The target is a bacterial sulfurtransferase of the TusA family.

Target sequence: MQIDVRGEMCPYPAMKAKEALKKLSAGDRLELITDHAPALSTVPWEGAKLGFLSEIAGKAPGEWVITLEKANAPIDQKQILTAIAARAAELAPDEA

Starting nanobody, numbered sequentially along the chain: QVQLVESGGGLVQAGGSLTLSCVASGRTASLQSMGWFRQAPGKEREFVAAIAAYINYTNYADSVKGRFTISRDDAKNTVYLQMNSLKPEETAVYYCAASRGILSLIRGRDFDYWGQGTQVTVSS

Backbone model:
Amino acid sequence: MQIDVRGEMCPYPAMKAKEALKKLSAGDRLELITDHAPALSTVPWEGAKLGFLSEIAGKAPGEWVITLEKANAPIDQKQILTAIAARAAELAPDEA
Amino acid sequence: QVQLVESGGGLVQAGGSLTLSCVASGRTASLQSMGWFRQAPGKEREFVAAIAAYINYTNYADSVKGRFTISRDDAKNTVYLQMNSLKPEETAVYYCAASRGILSLIRGRDFDYWGQGTQVTVSS
């Protein structure tokens, strides 16, 4: 499943990710395209609350793809929040 | 450019224990996961275990759960596989693998970097 949320700002990228993840079939991935740097924290965090791990790739300057997949085991939410924040700051240092 | 070097392979009796090590060097800061695969003669390479670089998340193949433990030492850029209660069918070349993505860990596939392998032989 792929959703394009370029041009959207908080809270809409995270809200759309959350709704898409609830509908996601078992074994499928969500790919979310964003140009809103705060989404690099908010989208992975909404995913983590639902048991998803995520990775982020650059698509173009100021554009990213966030890929989310259901984890096989529970995620330590305290640790993953710190990791998400560090990753977002690395990818978008002025917006973090 | 990431290089992976395995060590700790050898001959062990069934029911015995062995610890494998994998040292990563080069651009290791980009790694999100590291793990182990094995390939027995005449068989396809199969996933054994993997660990995330930044969080306490591990994945094990069903066949090794409860007997194998993966761990990491971030100061040494090293991942360990403790193998207990080894079975003769676990005789294989064990490969260290690493990925720039954490999602490779979930499915146990699509790893980017590979070591040369270390032989583990489990005798009856």

Every structure and binding outcome here is a computed prediction, and nothing has been measured.

## Step 1: L103F

Problem: Where does L103F, in the binder's CDR3, stand against the starting design, our first incumbent?

Solution: Far behind in predicted binding. Leu103 lies across the target's strands, touching Arg29, Leu53, Ser54, Glu55, Thr67 and Glu69, and its backbone hydrogen-bonds to Glu55. With phenylalanine, no reliable complex emerges, perhaps because a rigid ring cannot fit there.

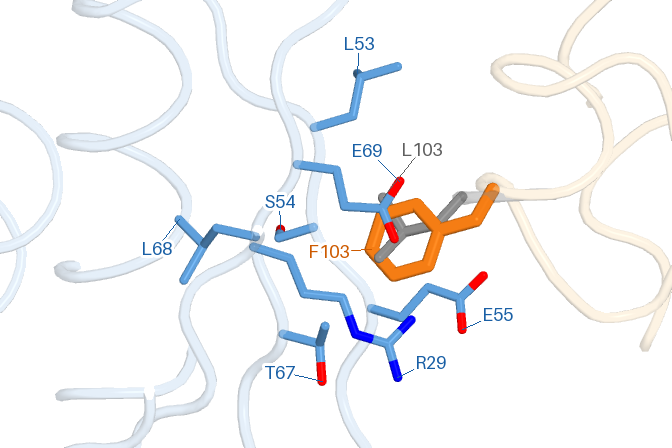
L103F beside target Arg29, Leu53, Glu55 and Glu69, with the old side chain gray, the new one orange and the target's residues blue. Dashes in these pictures mark polar contacts in a single prediction; the text counts only contacts that most of the models share.

## Step 2: G101R

Problem: Does G101R in CDR3 help or harm binding?

Solution: It harms predicted binding. Glycine only grazes target Glu55, whereas arginine forms a salt bridge with it. However, neighbouring Ile102 loses its backbone hydrogen bond to Glu55 and its contact with target Leu53, which apparently outweighs the new charge pair.

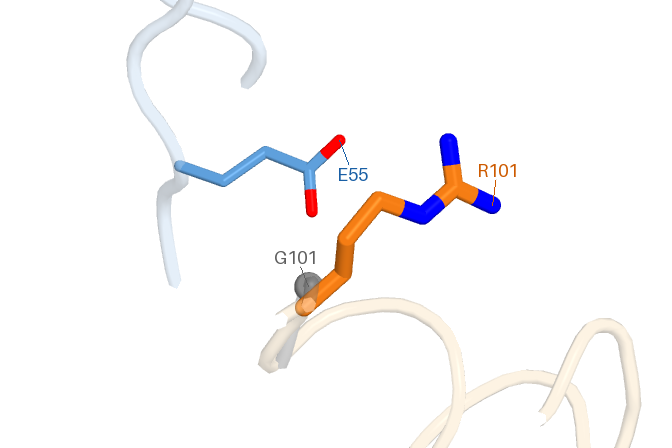
G101R beside target Glu55.

## Step 3: I102K

Problem: What happens to binding with I102K in CDR3?

Solution: Predicted binding falls sharply. Isoleucine rests against target Leu53, while the lysine variant has no dependable placement. A charged side chain probably suits this hydrophobic contact poorly, even with acidic Glu55 nearby.

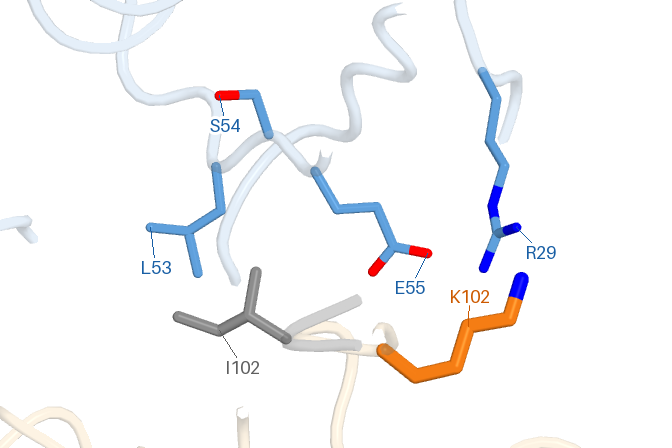
I102K, laid onto the earlier design's pose, near target Leu53 and Glu55.

## Step 4: L103M

Problem: True or false: L103M changes binding very little.

Solution: False; predicted binding deteriorates greatly. Methionine keeps the backbone bond to target Glu55 and reaches Leu68, but leaves Arg29 and Leu53. Binder Ile106 also loses its backbone bond to target Asn72. Shape seems to matter here as well as hydrophobicity.

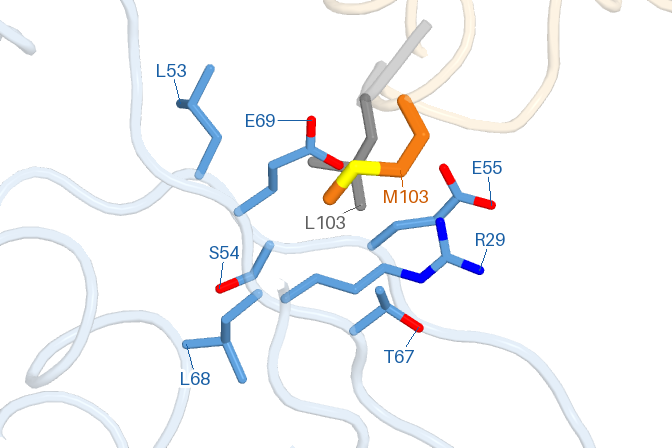
L103M among target Arg29, Leu53, Glu55 and Leu68.

## Step 5: A52G

Problem: Is binding stronger or weaker with A52G in CDR2?

Solution: Stronger, by prediction, so A52G joins the incumbent. Neither residue steadily touches the target, but contacts appear along its helix: binder Arg27 forms a salt bridge with Glu90, Gln32 hydrogen-bonds to the backbone of Ala83, and Tyr54 meets Ala86. Some CDR3 contacts lapse. Removing a methyl group may let the loops settle differently.

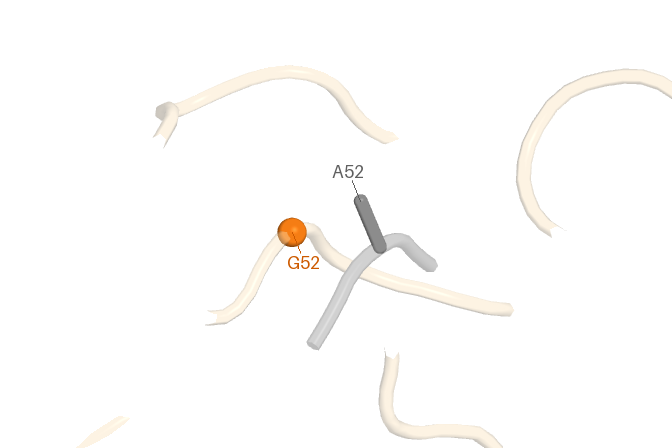
A52G, with no target residue close enough to draw.

## Step 6: F111Y

Problem: Would you regret ordering F111Y, in CDR3?

Solution: Probably; predicted binding gets worse. Neither ring has a steady target contact, and binder Arg107 even regains its packing against target Glu69. The contacts do not explain this loss.

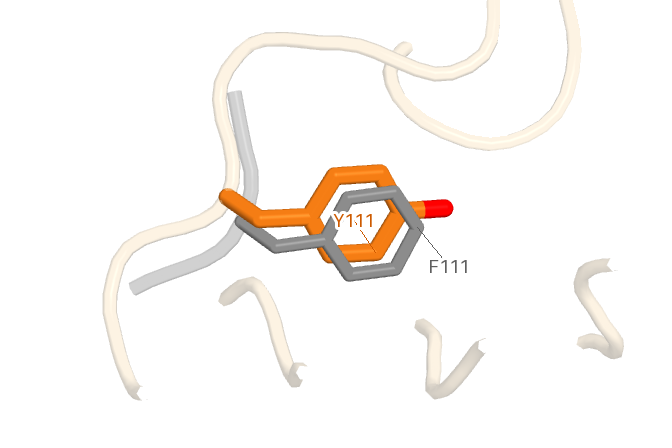
F111Y, with no target residue within drawing range.

## Step 7: Q32Y and L103Y

Problem: Where does Q32Y in CDR1, together with L103Y, stand against the incumbent?

Solution: Far behind in predicted binding. Gln32 bonded to the backbone of target Ala83 and Leu103 covered the strands, but the variant cannot be placed reliably. Either replacement could be responsible, although the result echoes the earlier ring at 103.

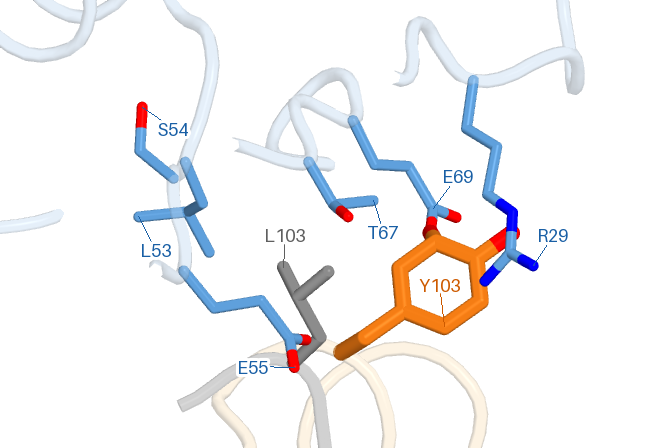
L103Y among target Arg29, Leu53, Glu55 and Glu69.

## Step 8: L103N

Problem: Does L103N help or harm?

Solution: It harms predicted binding badly. Asparagine merely brushes target Arg29, Glu55 and Glu69, and the backbone bond to Glu55 disappears. Binder Gln32 and Tyr54 also lose helix contacts. A small polar amide seems a poor substitute for leucine's broad nonpolar surface.

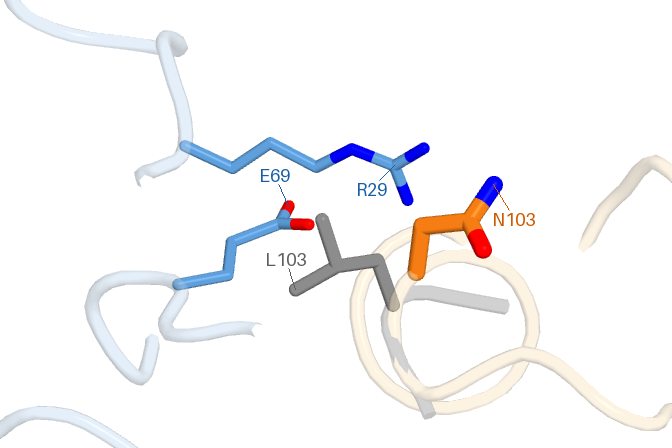
L103N near target Arg29 and Glu69, with the old binder laid onto the new pose.

## Step 9: Y54E

Problem: What does Y54E in CDR2 do to binding?

Solution: Predicted binding decreases. Tyrosine covers Thr82, Ala83 and Ala86 on the target's helix, whereas glutamate only skims Gln79 and Ala83. The helix bonds from binder Arg27 and Gln32 vanish too. These small target side chains probably favor a broad ring over a carboxylate.

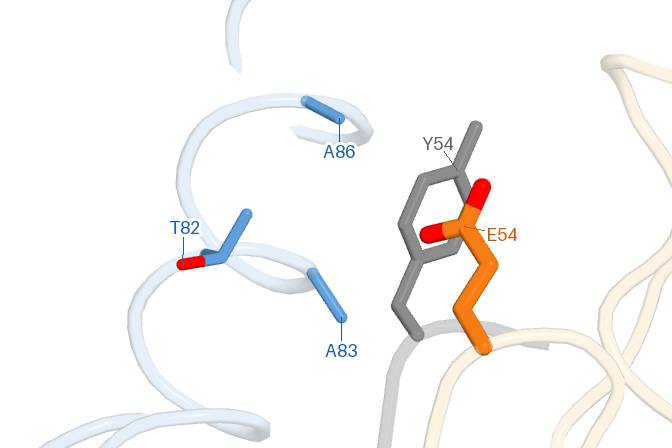
Y54E opposite target Thr82, Ala83 and Ala86.

## Step 10: A29S and I55Y

Problem: True or false: A29S in CDR1 plus I55Y in CDR2 leaves binding much as it is.

Solution: False; predicted binding deteriorates severely. Ala29 hardly reached target Ala86, while Ile55 nestled against target Leu53 and Gln79. The variant yields no trustworthy complex. Crowding by tyrosine is plausible, but the replacements are not tested separately.

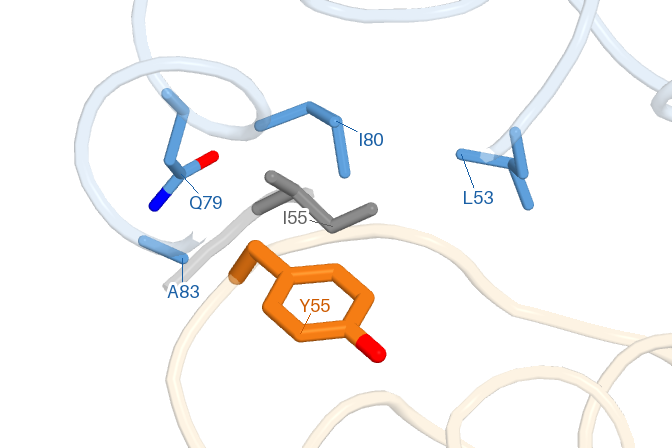
I55Y near target Leu53, Gln79, Ile80 and Ala83.

## Step 11: Y57L

Problem: Stronger or weaker with Y57L in CDR2?

Solution: Much weaker, by prediction. Tyrosine touches target Leu53, Ala71 and Ala73 and hydrogen-bonds to the backbone of Asn72. Leucine trades Ala71 for Ile75 and has no hydroxyl to offer. Binder Thr58 picks up a backbone bond to Asn72, but Ile102 loses its hold on target Glu55. Both ring and hydroxyl may matter.

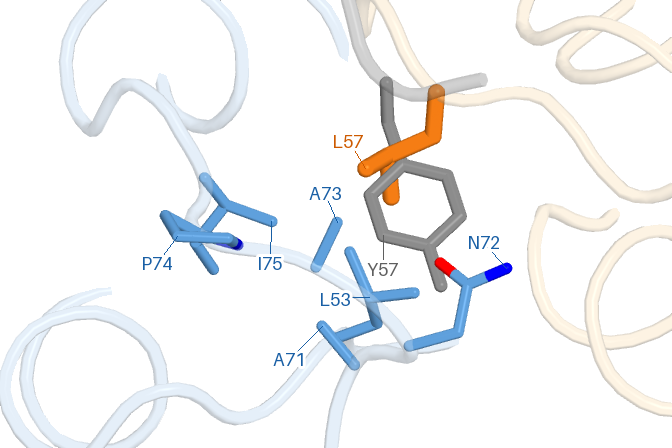
Y57L beside target Leu53 and the loop from Ala71 to Ile75.

## Step 12: Y54L

Problem: Is Y54L an order you would regret?

Solution: Probably; predicted binding gets far worse. Leucine makes only glancing contact with target Gln79 and Ala83, and binder Arg27, Gln32 and Ile102 all lose bonds to the target. Hydrophobicity alone apparently cannot replace the ring's reach along the helix.

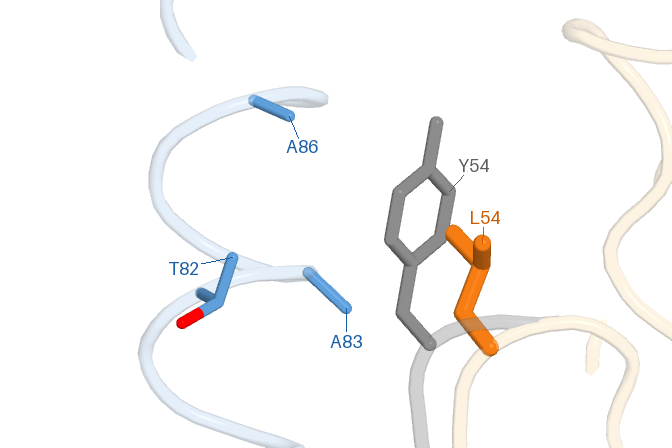
Y54L opposite target Thr82, Ala83 and Ala86.

## Step 13: I55P

Problem: How does I55P compare with the incumbent?

Solution: It is far behind in predicted binding. Isoleucine's contacts with target Leu53 and Gln79 give way to an uncertain arrangement. Proline is shorter and constrains the backbone, so it may distort CDR2.

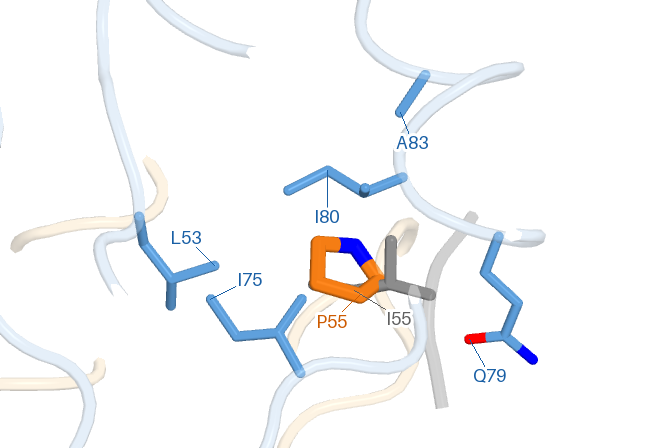
I55P near target Leu53, Gln79 and Ile80.

## Step 14: L105I

Problem: Does L105I in CDR3 help or harm?

Solution: It helps predicted binding and is carried forward with A52G. Neither isomer steadily contacts the target. Binder Ile55, Ile102 and Leu103 gain contacts with target Ala83, Leu53 and Arg29 respectively, while Ile102 and Ile106 give up others. Branching closer to the backbone may adjust the loop's shape.

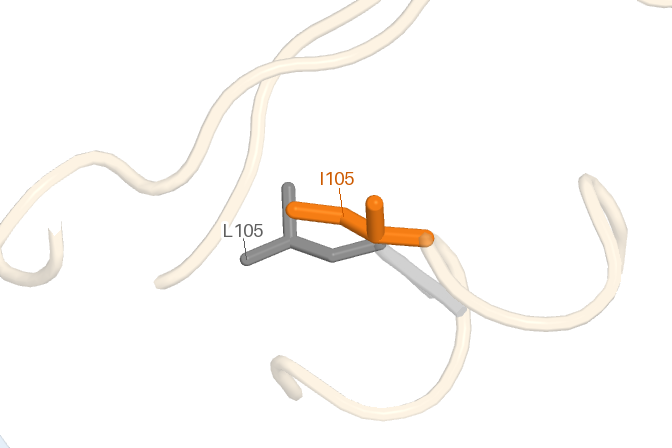
L105I, with no target residue near enough to show.

## Step 15: S30N and I102T

Problem: What happens when S30N in CDR1 accompanies I102T?

Solution: Predicted binding drops steeply. Asn30 meets target Glu90 more fully than serine did. Thr102 keeps isoleucine's contacts and adds a hydrogen bond to the backbone of target Ser54. Yet binder Leu103 leaves target Arg29, and Arg107 loses its bond to the backbone of Gly27. Neither replacement can be singled out.

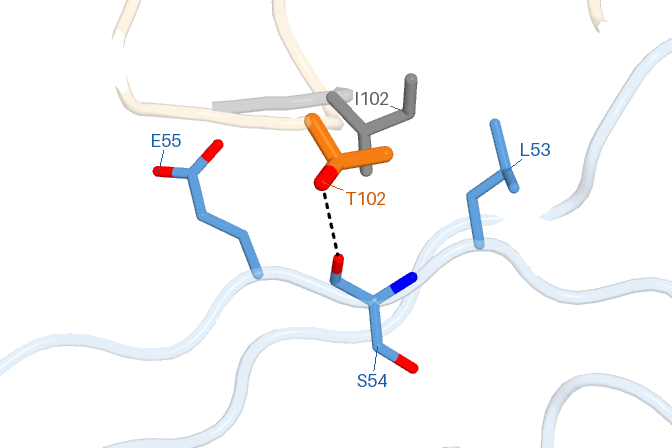
I102T beside target Leu53, Ser54 and Glu55.

## Step 16: S33N and I102L

Problem: True or false: S33N in CDR1 with I102L makes little difference to binding.

Solution: False; predicted binding improves, and both enter the incumbent. Position 33 has no steady target contact before or after. Leu102 preserves the hydrophobic contact with target Leu53 and the backbone bond to Glu55. Binder Leu103 gains target Ser54, while Ile55 loses Ala83. The credit belongs to the pair.

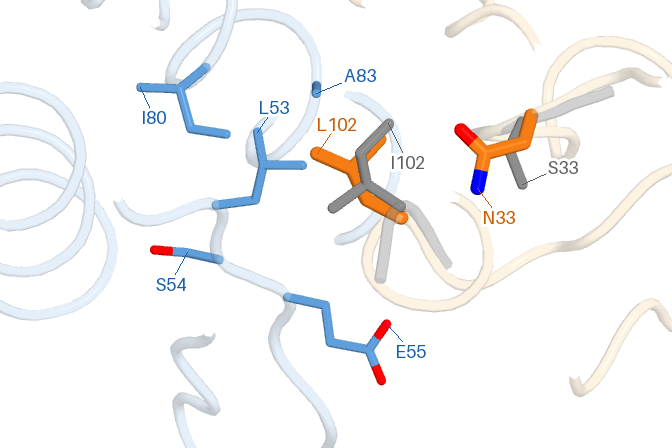
I102L and S33N, with target Leu53, Ser54, Glu55, Ile80 and Ala83.

## Step 17: Y54L

Problem: On this incumbent, is binding stronger or weaker with Y54L?

Solution: Weaker, by prediction. Leucine holds target Ala83 but abandons Thr82 and Ala86. A new hydrogen bond from binder Ser30 to target Glu90 does not appear to make up for the lost coverage.

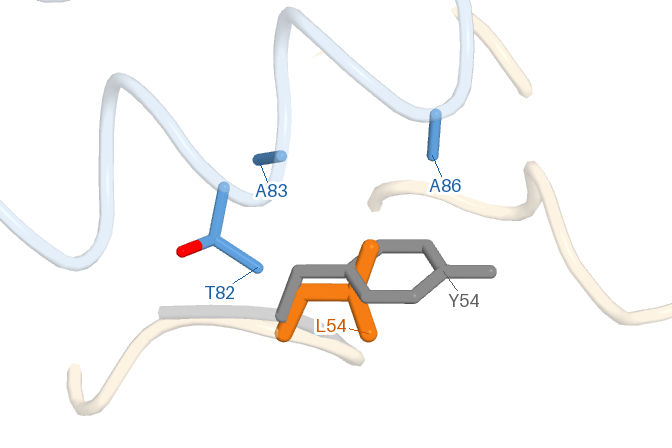
Y54L facing target Thr82, Ala83 and Ala86.

## Step 18: Y54L and L103I

Problem: Would you regret ordering Y54L with L103I?

Solution: Probably; predicted binding is far worse. Leu54 again holds only target Ala83. Ile103 trades target Arg29 for Leu68, and binder Arg100 comes against the like charge of target Arg87. The loss exceeds that from Y54L alone, suggesting that even leucine's isomer carries a cost at 103.

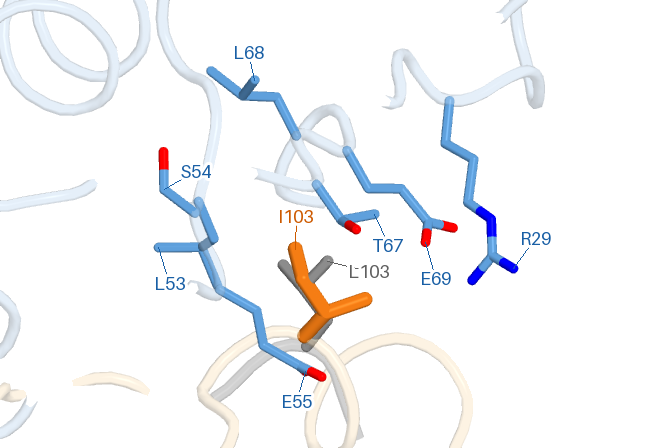
L103I among target Arg29, Leu53, Glu55 and Leu68.

## Step 19: I55H and R100Q

Problem: Where does I55H, with R100Q in CDR3, stand against the incumbent?

Solution: Far behind in predicted binding. Histidine keeps isoleucine's contacts with target Gln79 and Ile80, and Gln100 loses arginine's faint contact with Arg87. Binder Arg27 and Ser30 release target Glu90, and Gln32 loses its bond to Ala83. The helix grip seems loosened, though either replacement could be the cause.

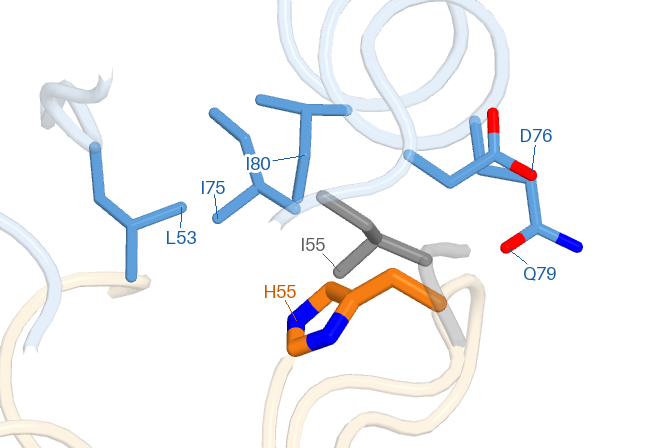
I55H near target Gln79 and Ile80.

## What the target favors

The best design carries S33N, A52G, I102L and L105I. Its predicted binding is far better than the starting design's, and its interface is modelled with confidence.

Final sequence: QVQLVESGGGLVQAGGSLTLSCVASGRTASLQNMGWFRQAPGKEREFVAAIGAYINYTNYADSVKGRFTISRDDAKNTVYLQMNSLKPEETAVYYCAASRGLLSIIRGRDFDYWGQGTQVTVSS

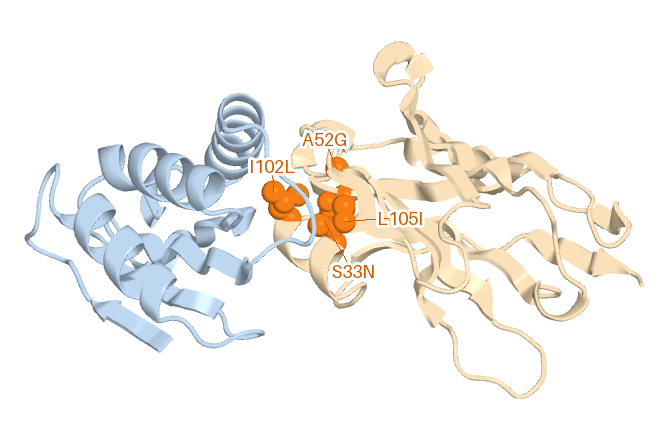
The final complex, with the target pale blue, the binder pale orange and side chains that differ from the start as orange spheres.

On the target's strands, the predictions favor leucine at binder position 103 and leucine or isoleucine at 102, both bonded through their backbones to target Glu55. Binder Ile106 adds contact with target Leu53, and Arg107 pairs with Glu69.

At the target's loop and helix, they favor CDR2 tyrosines at 54 and 57 and isoleucine at 55, with Asn56 bonding to target Gln79. In CDR1, Arg27 pairs with target Glu90 and Gln32 bonds to the backbone of Ala83.

The predicted gains come from modest replacements, mostly at positions without steady target contact, although F111Y shows that these can also cost. The predictions argue against rings, methionine or asparagine at 103, lysine at 102, proline at 55, removing either CDR2 tyrosine ring, and a new salt bridge that displaces an existing backbone bond.